The target is the tail assembly chaperone from Phyllobacteriaceae.

Target sequence: MTIKLGSLAADLTKEREGEWIEPKEWPGLNPDKPLDMMPLPGVSFHVRSTNYPPYVTARQTALEDMKKDYPDDKVPPEVAARIEGQLAVEHLLLGWKGFDIEYSAQAVKTILAAEEHRVLRTMIYWCAGRVGKRQVEFVSDATKNSEAPSAGK

Starting binder sequence: MKLYRMPPNFPGPDVSEAQLEAAEILAELPDAKTEEEALEALKKELPGWEVSTTAFGLTTSFVFEKDGREVARFRDEPGKWIATLLE

A model of the two together, with the target as the first chain:
């Protein structure tokens, strides 16, 4: 059994243009069962990767600015929420499905900066961390020959 | 610092207080004053696991892998280090 080398490669096109990622389930949405996973049918996010270079640069700048403003690393929750939300809106989030509020660039600016939307921000960042990842593929069965590897188009 | 058991495929690194209260504590580790001390204590508890770094929003996580699977996670948040084992 031999691994396809290309199946280990990052998909740079998806990292930069975004990928629709489904979280599929999430823990703690039932407050009585904080470790139980709840299905999220129909929920998906169109997100760039956390490896997207403009995001990486903007994050570094934000961390440096926060260190100047809060040298003891005690950042107020509302400040952290605003900064994390702004980074996601500006660099990562491109769309969503499965919510009663339709995605729009204007609506998400307010929603993602709000302290109370920490779960939504966490989902978005989790999905962005999964962009461009591929399943490892093996060269051992003809049934996989028709699948096109995605590489940097 | 404590090592908590979490379900397999737990999406961390964000862990709520309610989730920590519900989770089983697998080990008590020495209190650490620095990230380096916290990581060294966790490495002693999980010997032979490979560690990598990932960013998550404004925080940094260290992911411990064994046999190609994520088995533990360490969230580096100043003043509050959280270690989880995904079982």
């Amino acid at each position: 059994m031999t691994i396809k080398l290309g199946s280990l490669a990052a998909d740079l096109t998806k990292e930069r243009e975004g990928e629709w990622i489904e979280p599929k389930e999430w823990p703690g949405l039932n407050p009585d069962k904080p470790l139980d996973m709840m299905p999220l049918p129909g929920v998906s996010f169109h997100v760039r990767s956390t490896n997207y270079p403009p995001y990486v640069t903007a994050r570094q700048t934000a961390l440096e600015d926060m260190k100047k403003d809060y040298p003891d690393d005690k950042v107020p929750p509302e400040v952290a929420a605003r900064i994390e939300g702004q980074l996601a809106v500006e660099h990562l989030l491109l769309g969503w499905k499965g919510f009663d509020i339709e995605y729009s660039a204007q609506a998400v600016k307010t929603i993602l900066a709000a302290e109370e939307h920490r779960v939504l921000r966490t989902m978005i960042y989790w999905c962005a961390g999964r962009v461009g990842k591929r399943q490892v593929e093996f060269v051992s069965d003809a049934t996989k020959n028709s699948e096109a590897p995605s590489a940097g188009k | 610092m404590k090592l908590y058991r979490m379900p397999p495929n737990f999406p961390g690194p964000d862990v709520s207080e309610a989730q920590l209260e519900a989770a089983e504590i697998l080990a008590e580790l020495p209190d650490a004053k620095t990230e380096e001390e916290a990581l060294e204590a966790l490495k002693k508890e999980l010997p032979g696991w490979e560690v990598s770094t990932t960013a998550f929003g404004l925080t940094t996580s260290f992911v411990f892998e064994k046999d190609g699977r994520e088995v533990a996670r360490f969230r580096d948040e100043p003043g509050k280090w959280i270690a989880t084992l995904l079982e």

Every structure here, like every gain, loss or unchanged result, is a computational estimate rather than a measurement.

## Candidate 1

Substituting V to I at position 51, A to S at position 72 and R to L at position 73 improves predicted binding over the starting binder. None of these strand positions holds a target contact before or after, but binder R75 gains a salt bridge to target D73. The benefit seems indirect, and all three substitutions enter the baseline.

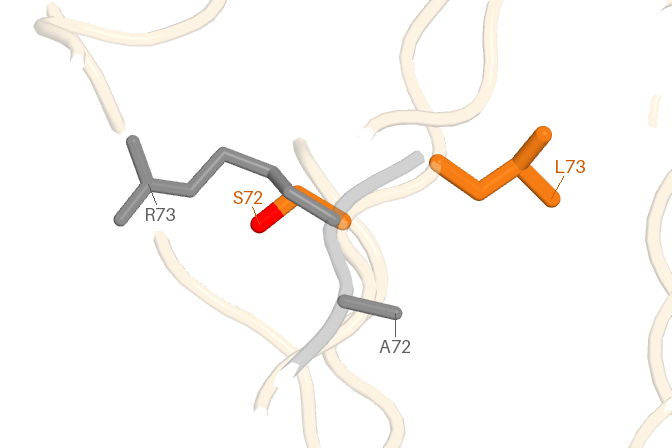
R to L at position 73 and A to S at position 72, old binder overlaid on the new pose: old side chains gray, new orange, and target residues (none in range here) blue. Throughout, dashed lines are the polar contacts of just the one model drawn; some don't hold up in repeat predictions, and the text doesn't count them.

## Candidate 2

With D to S at position 14 and A to D at position 23, predicted engagement falls sharply, and no reliable pose emerges. In the baseline, binder loop residue D14 forms a salt bridge with target R118 and a hydrogen bond with target T122. Serine cannot supply that charge, though a new carboxylate near target L35 may also hurt.

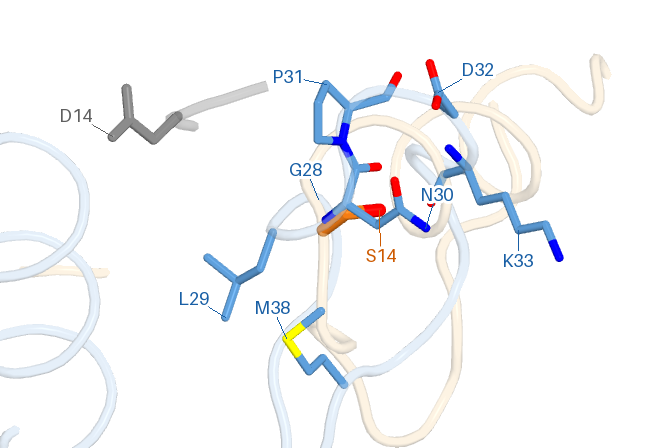
D to S at position 14, overlaid on the earlier pose, with target G28 through K33 and M38.

## Candidate 3

A to S at position 55 with D to N at position 76 is predicted to enhance affinity. On the binder's strands, residue 55 still rests against target R59, and residue 76 still lacks a stable contact. Elsewhere, binder N9 gains hydrogen bonds to the backbone of target P23 and E25 and contact with M37, perhaps outweighing binder P11's lost contact with target P27. Both substitutions carry forward.

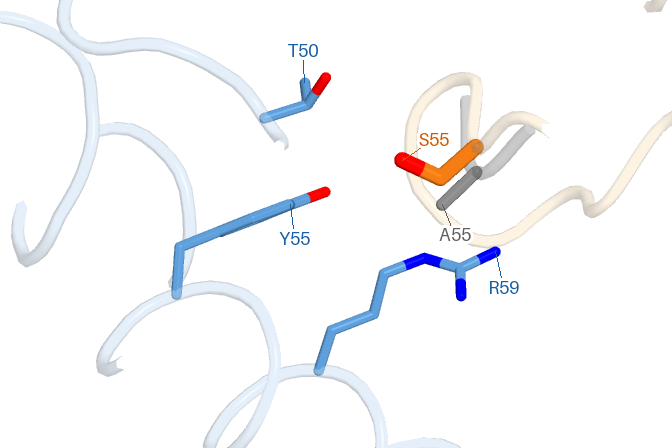
A to S at position 55, with target T50, Y55 and R59.

## Candidate 4

For T to I at position 84, the computed binding verdict is strongly unfavorable. Binder T84 sits on a strand without a lasting target contact, yet the candidate cannot be placed with confidence. The contacts do not explain this.

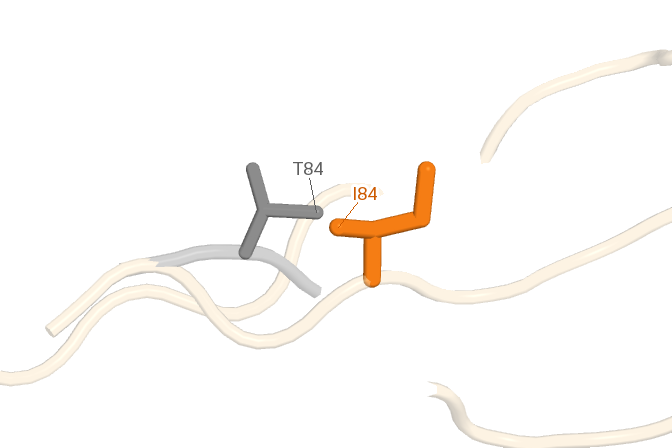
T to I at position 84, with no target residue in range.

## Candidate 5

With L to F at position 58, the binder is expected to bind less readily. Its loop residue L58 nestles among target helix residues L63, M66, A80, I83 and E84. Phenylalanine reaches target A62 and L87 but gives up A80 and the backbone hydrogen bond to E84, while binder T59 and T60 lose their hydrogen bonds to target R59. The larger ring probably displaces the loop.

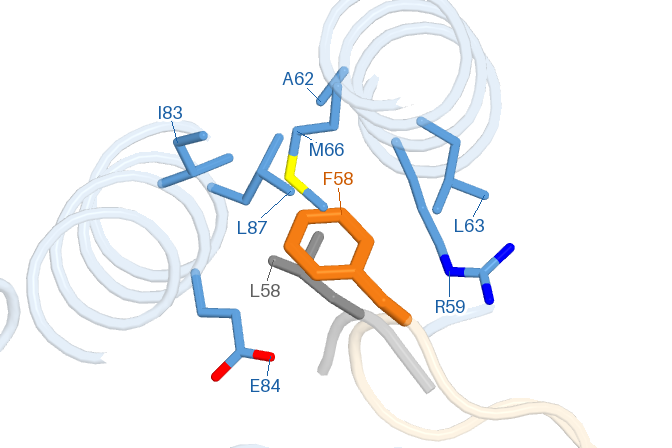
L to F at position 58, with target R59, A62, L63, M66, I83, E84 and L87.

## Candidate 6

A to V at position 23 with G to Y at position 57 greatly reduces predicted binding, leaving no dependable pose. Binder G57 hydrogen-bonds through its backbone to target R59, and its loop may need glycine's small size or flexibility. The valine, near target L35, may share responsibility.

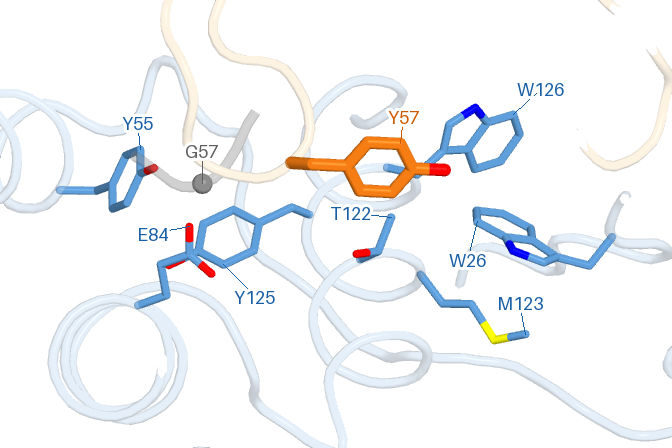
G to Y at position 57, overlaid on the earlier pose, with target residues including Y55, E84, Y125 and W126.

## Candidate 7

After E to A at position 50, T to I at position 54 and V to A at position 71, modelled engagement stays about the same. Of these binder strand residues, only I54 reaches the target, grazing its G129 and R130. The baseline stands.

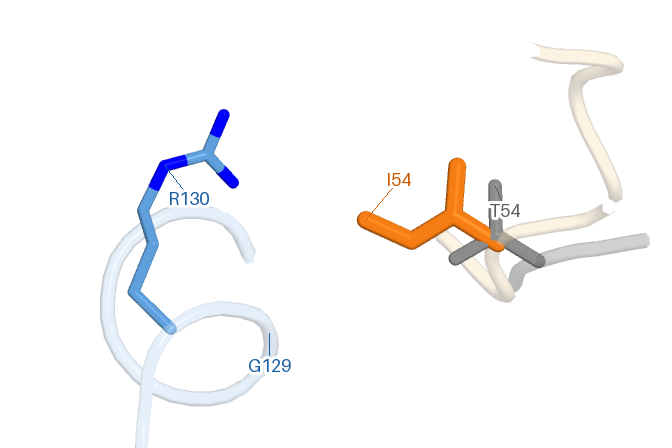
T to I at position 54, with target G129 and R130.

## Candidate 8

T to I at position 54, S to A at position 55 and V to A at position 71 are together computed to enhance affinity. Binder I54 settles against target G129, and the backbones of binder A55 and G57 hydrogen-bond to target Y55. Binder F56 also gains contact with target Y125, and binder E70 pairs with target R130.

Candidate 7 shares the substitutions at 54 and 71, so restoring alanine may help in this setting, although keeping binder E50 is another difference. All three join the baseline.

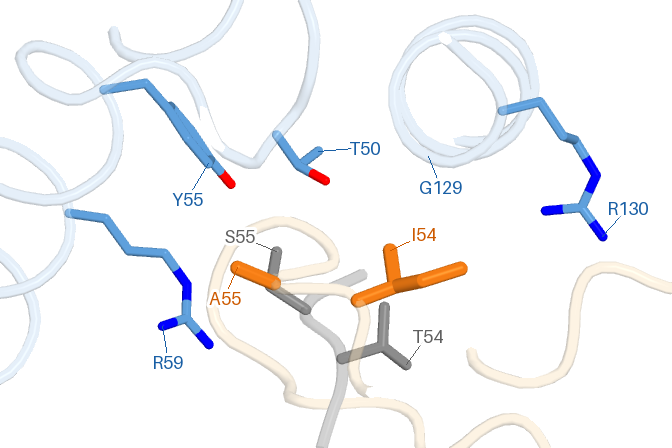
S to A at position 55 and T to I at position 54, with target T50, Y55, R59, G129 and R130.

## Candidate 9

On S to L at position 61, the predicted binding verdict is favorable. Neither side chain makes a sustained target contact, and the salt bridge from binder E70 to target R130 disappears, so the contacts offer no explanation. Leucine may suit the binder's own strand better. The substitution is kept.

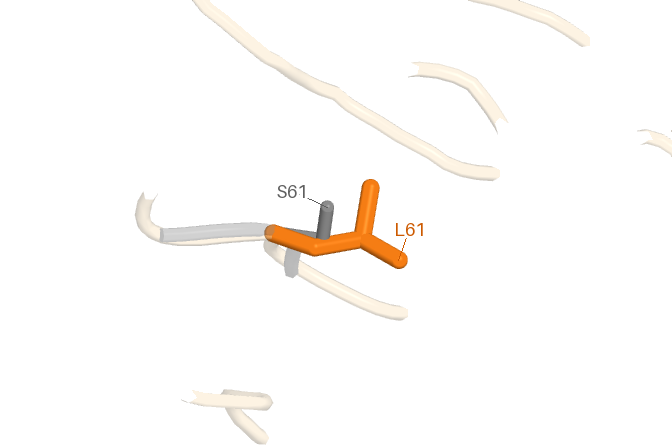
S to L at position 61, with no target residue nearby.

## Candidate 10

Carrying D to E at position 14 and L to N at position 58, the binder is predicted to bind far less readily. Binder E14 preserves the salt bridge to target R118. Binder N58 hydrogen-bonds to target E84 but abandons L63, M66, A80 and I83, suggesting that a polar amide poorly replaces leucine in this largely hydrophobic pocket.

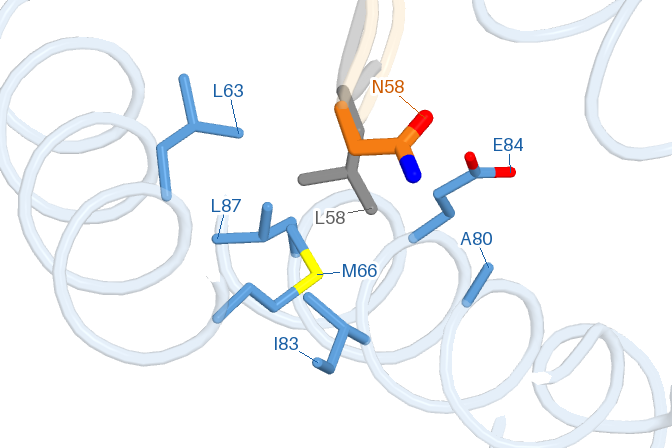
L to N at position 58, with target L63, M66, A80, I83, E84 and L87.

## Candidate 11

A to S at position 55, T to S at position 60 and E to P at position 65 together cut modelled binding steeply. All three strand positions lose a polar contact: residue 55 its backbone hydrogen bond to target Y55, residue 60 its hydrogen bond to target R59, and residue 65 its salt bridge to target K133. Proline may also distort the strand. Serine at 55 accompanies a gain in candidate 3, so it cannot simply be blamed.

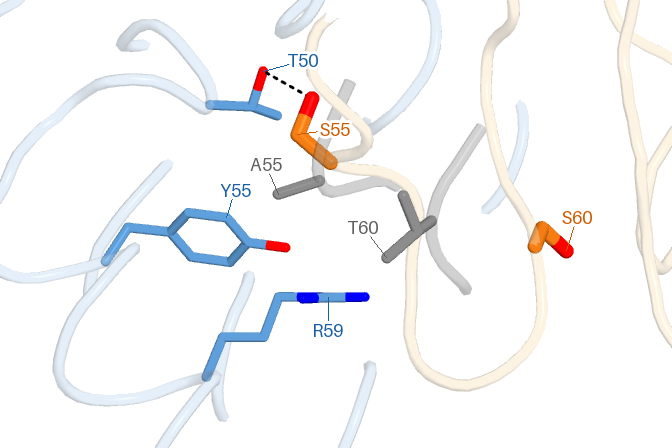
A to S at position 55 and T to S at position 60, with target T50, Y55 and R59.

## Candidate 12

With D to Q at position 14, L to R at position 58 and T to Q at position 59, expected engagement drops severely, and the pose is uncertain. Plausible causes include removing the charge facing target R118, putting a charge in the hydrophobic pocket, and disturbing the loop backbone that bonds to target R59.

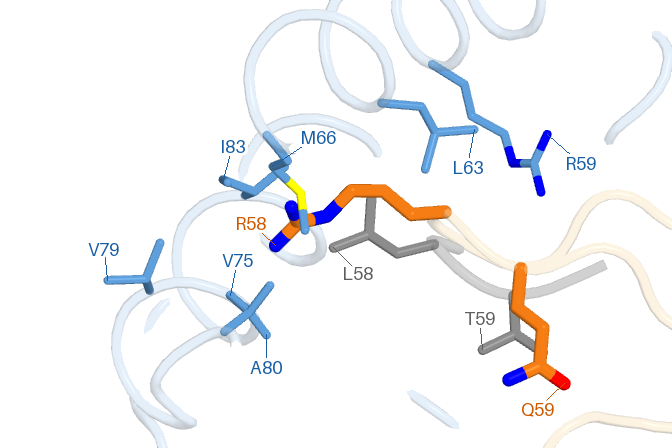
L to R at position 58 and T to Q at position 59, overlaid on the earlier pose, with target residues including R59, L63, M66 and I83.

## Candidate 13

A to V at position 23, alone, is predicted to reduce affinity. Valine presses against target L35, which alanine only brushes, but binder P7 loses target P27, L35 and M37. The extra bulk appears to shift the binder's N-terminal loop, and new contacts from its F10 and P11 do not seem to compensate.

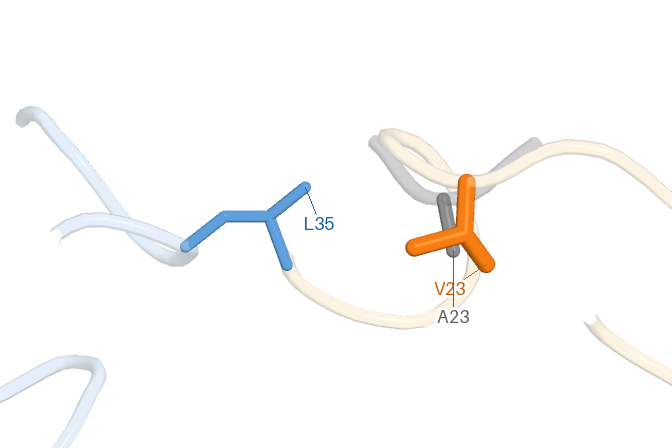
A to V at position 23, with target L35.

## Candidate 14

For P to L at position 7, D to S at position 14 and Q to N at position 19, the modelled verdict is heavily unfavorable. Binder L7 retains only target M37, and binder S14 loses target R118. On the binder's helix, the shorter N19 keeps its hydrogen bond to the backbone of target P34 but no longer lies against P34 and L35. Any of these losses could contribute.

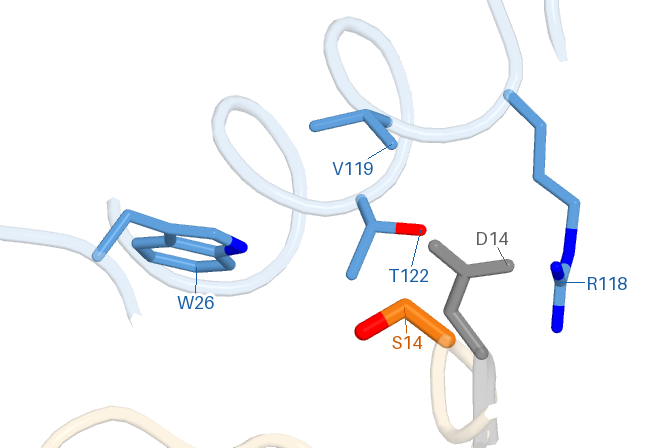
D to S at position 14, with target W26, R118, V119 and T122.

## Candidate 15

With F to L at position 10, the binder is expected to bind much as before. Leucine in this loop meets target P27 more fully than phenylalanine does, suggesting the aromatic ring is dispensable. The baseline keeps F10.

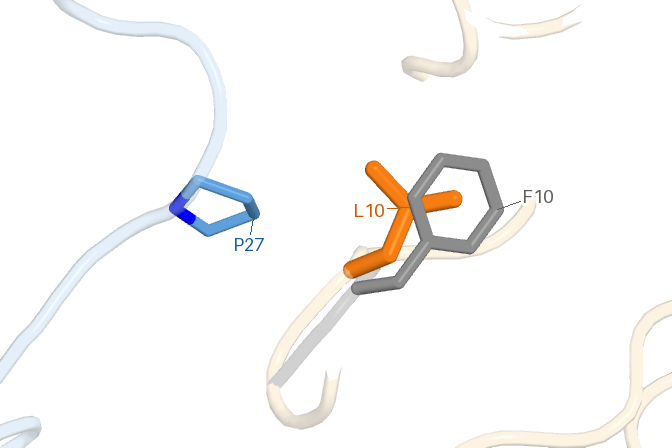
F to L at position 10, with target P27.

## Candidate 16

D to E at position 14 with A to N at position 23 greatly weakens computed binding. Binder E14 loses target R118 and approaches the like-charged target E84, while binder P7 and Q19 lose target L35. Since glutamate keeps the salt bridge in candidate 10, binder N23 may contribute to the disruption, though it only skims target L35.

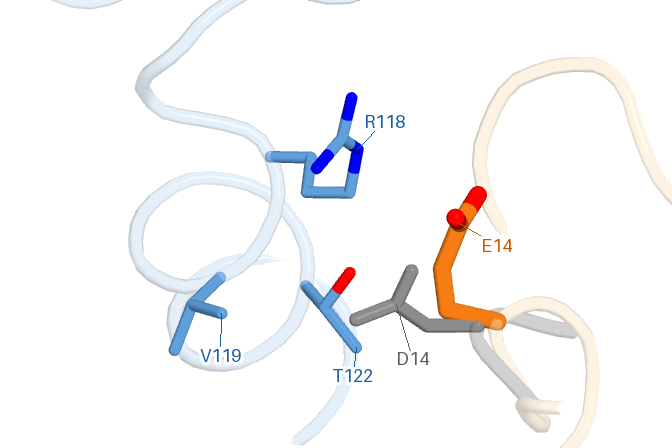
D to E at position 14, with target R118, V119 and T122.

## Candidate 17

After N to D at position 9, D to F at position 14 and P to D at position 78, predicted engagement plunges, with no trustworthy pose. Each loop substitution has a possible cost. Binder D9 lacks the amide donor that may serve the backbone of target P23 and E25, binder F14 cannot form a salt bridge with target R118, and binder D78 could repel target D73.

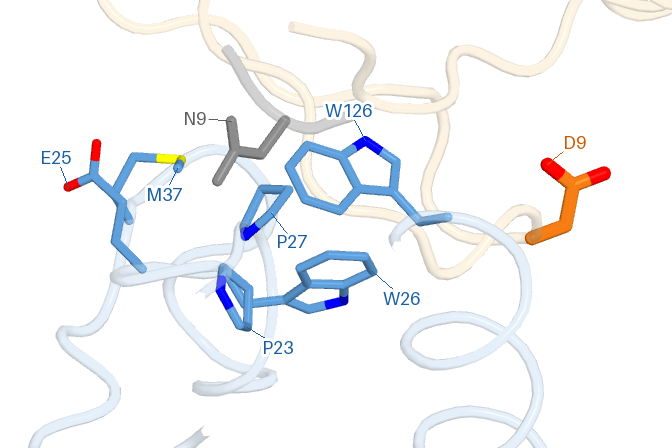
N to D at position 9, overlaid on the earlier pose, with target residues including P23, E25, M37 and W126.

## Candidate 18

A to E at position 18 with R to E at position 75 is computed to be roughly affinity-neutral. Binder helix residue 18 still leans on target P34, while strand residue 75 loses its salt bridge to target D73. That bridge seems expendable, unless the substitutions offset each other. Neither is adopted.

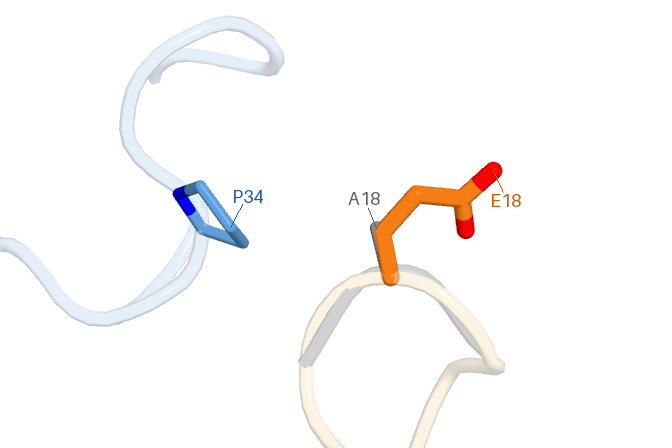
A to E at position 18, with target P34.

## What the predictions favor

Candidate 9 is the best design, with a confidently modelled interface and far better predicted binding than the start. It differs from the starting binder by I51, I54, L61, A71, S72, L73 and N76.

Final binder sequence: MKLYRMPPNFPGPDVSEAQLEAAEILAELPDAKTEEEALEALKKELPGWEISTIAFGLTTLFVFEKDGREASLFRNEPGKWIATLLE

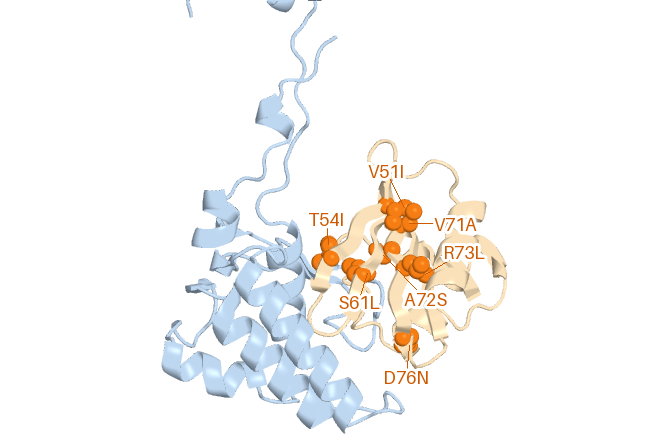
The final complex, with the target pale blue, the binder pale orange and side chains that differ from the start as orange spheres.

The predictions favor leucine at binder position 58, in the pocket formed by target L63, M66, A80, I83 and E84. Beside it, aromatic binder F56 covers target T122, Y125 and W126, while small A55 and G57, with T59 and T60, make the binder's hydrogen bonds to target Y55 and R59. Phenylalanine at 58 is disfavored, as are candidates with asparagine or arginine there, tyrosine at 57 or proline at 65.

Toward the binder's N-terminus, they favor P7 against target P27, L35 and M37, amides at 9 and 19 for the target backbone, and a small alanine at 23. Aspartate at 14, facing target R118, is the safest choice: every candidate replacing it fares far worse, though always alongside other substitutions.

Most retained substitutions lie on strands outside the interface, so that region merits exploration, avoiding isoleucine at 84. Overall, the predictions favor tuning those supporting strands while preserving the size and charge of the contact loops' side chains.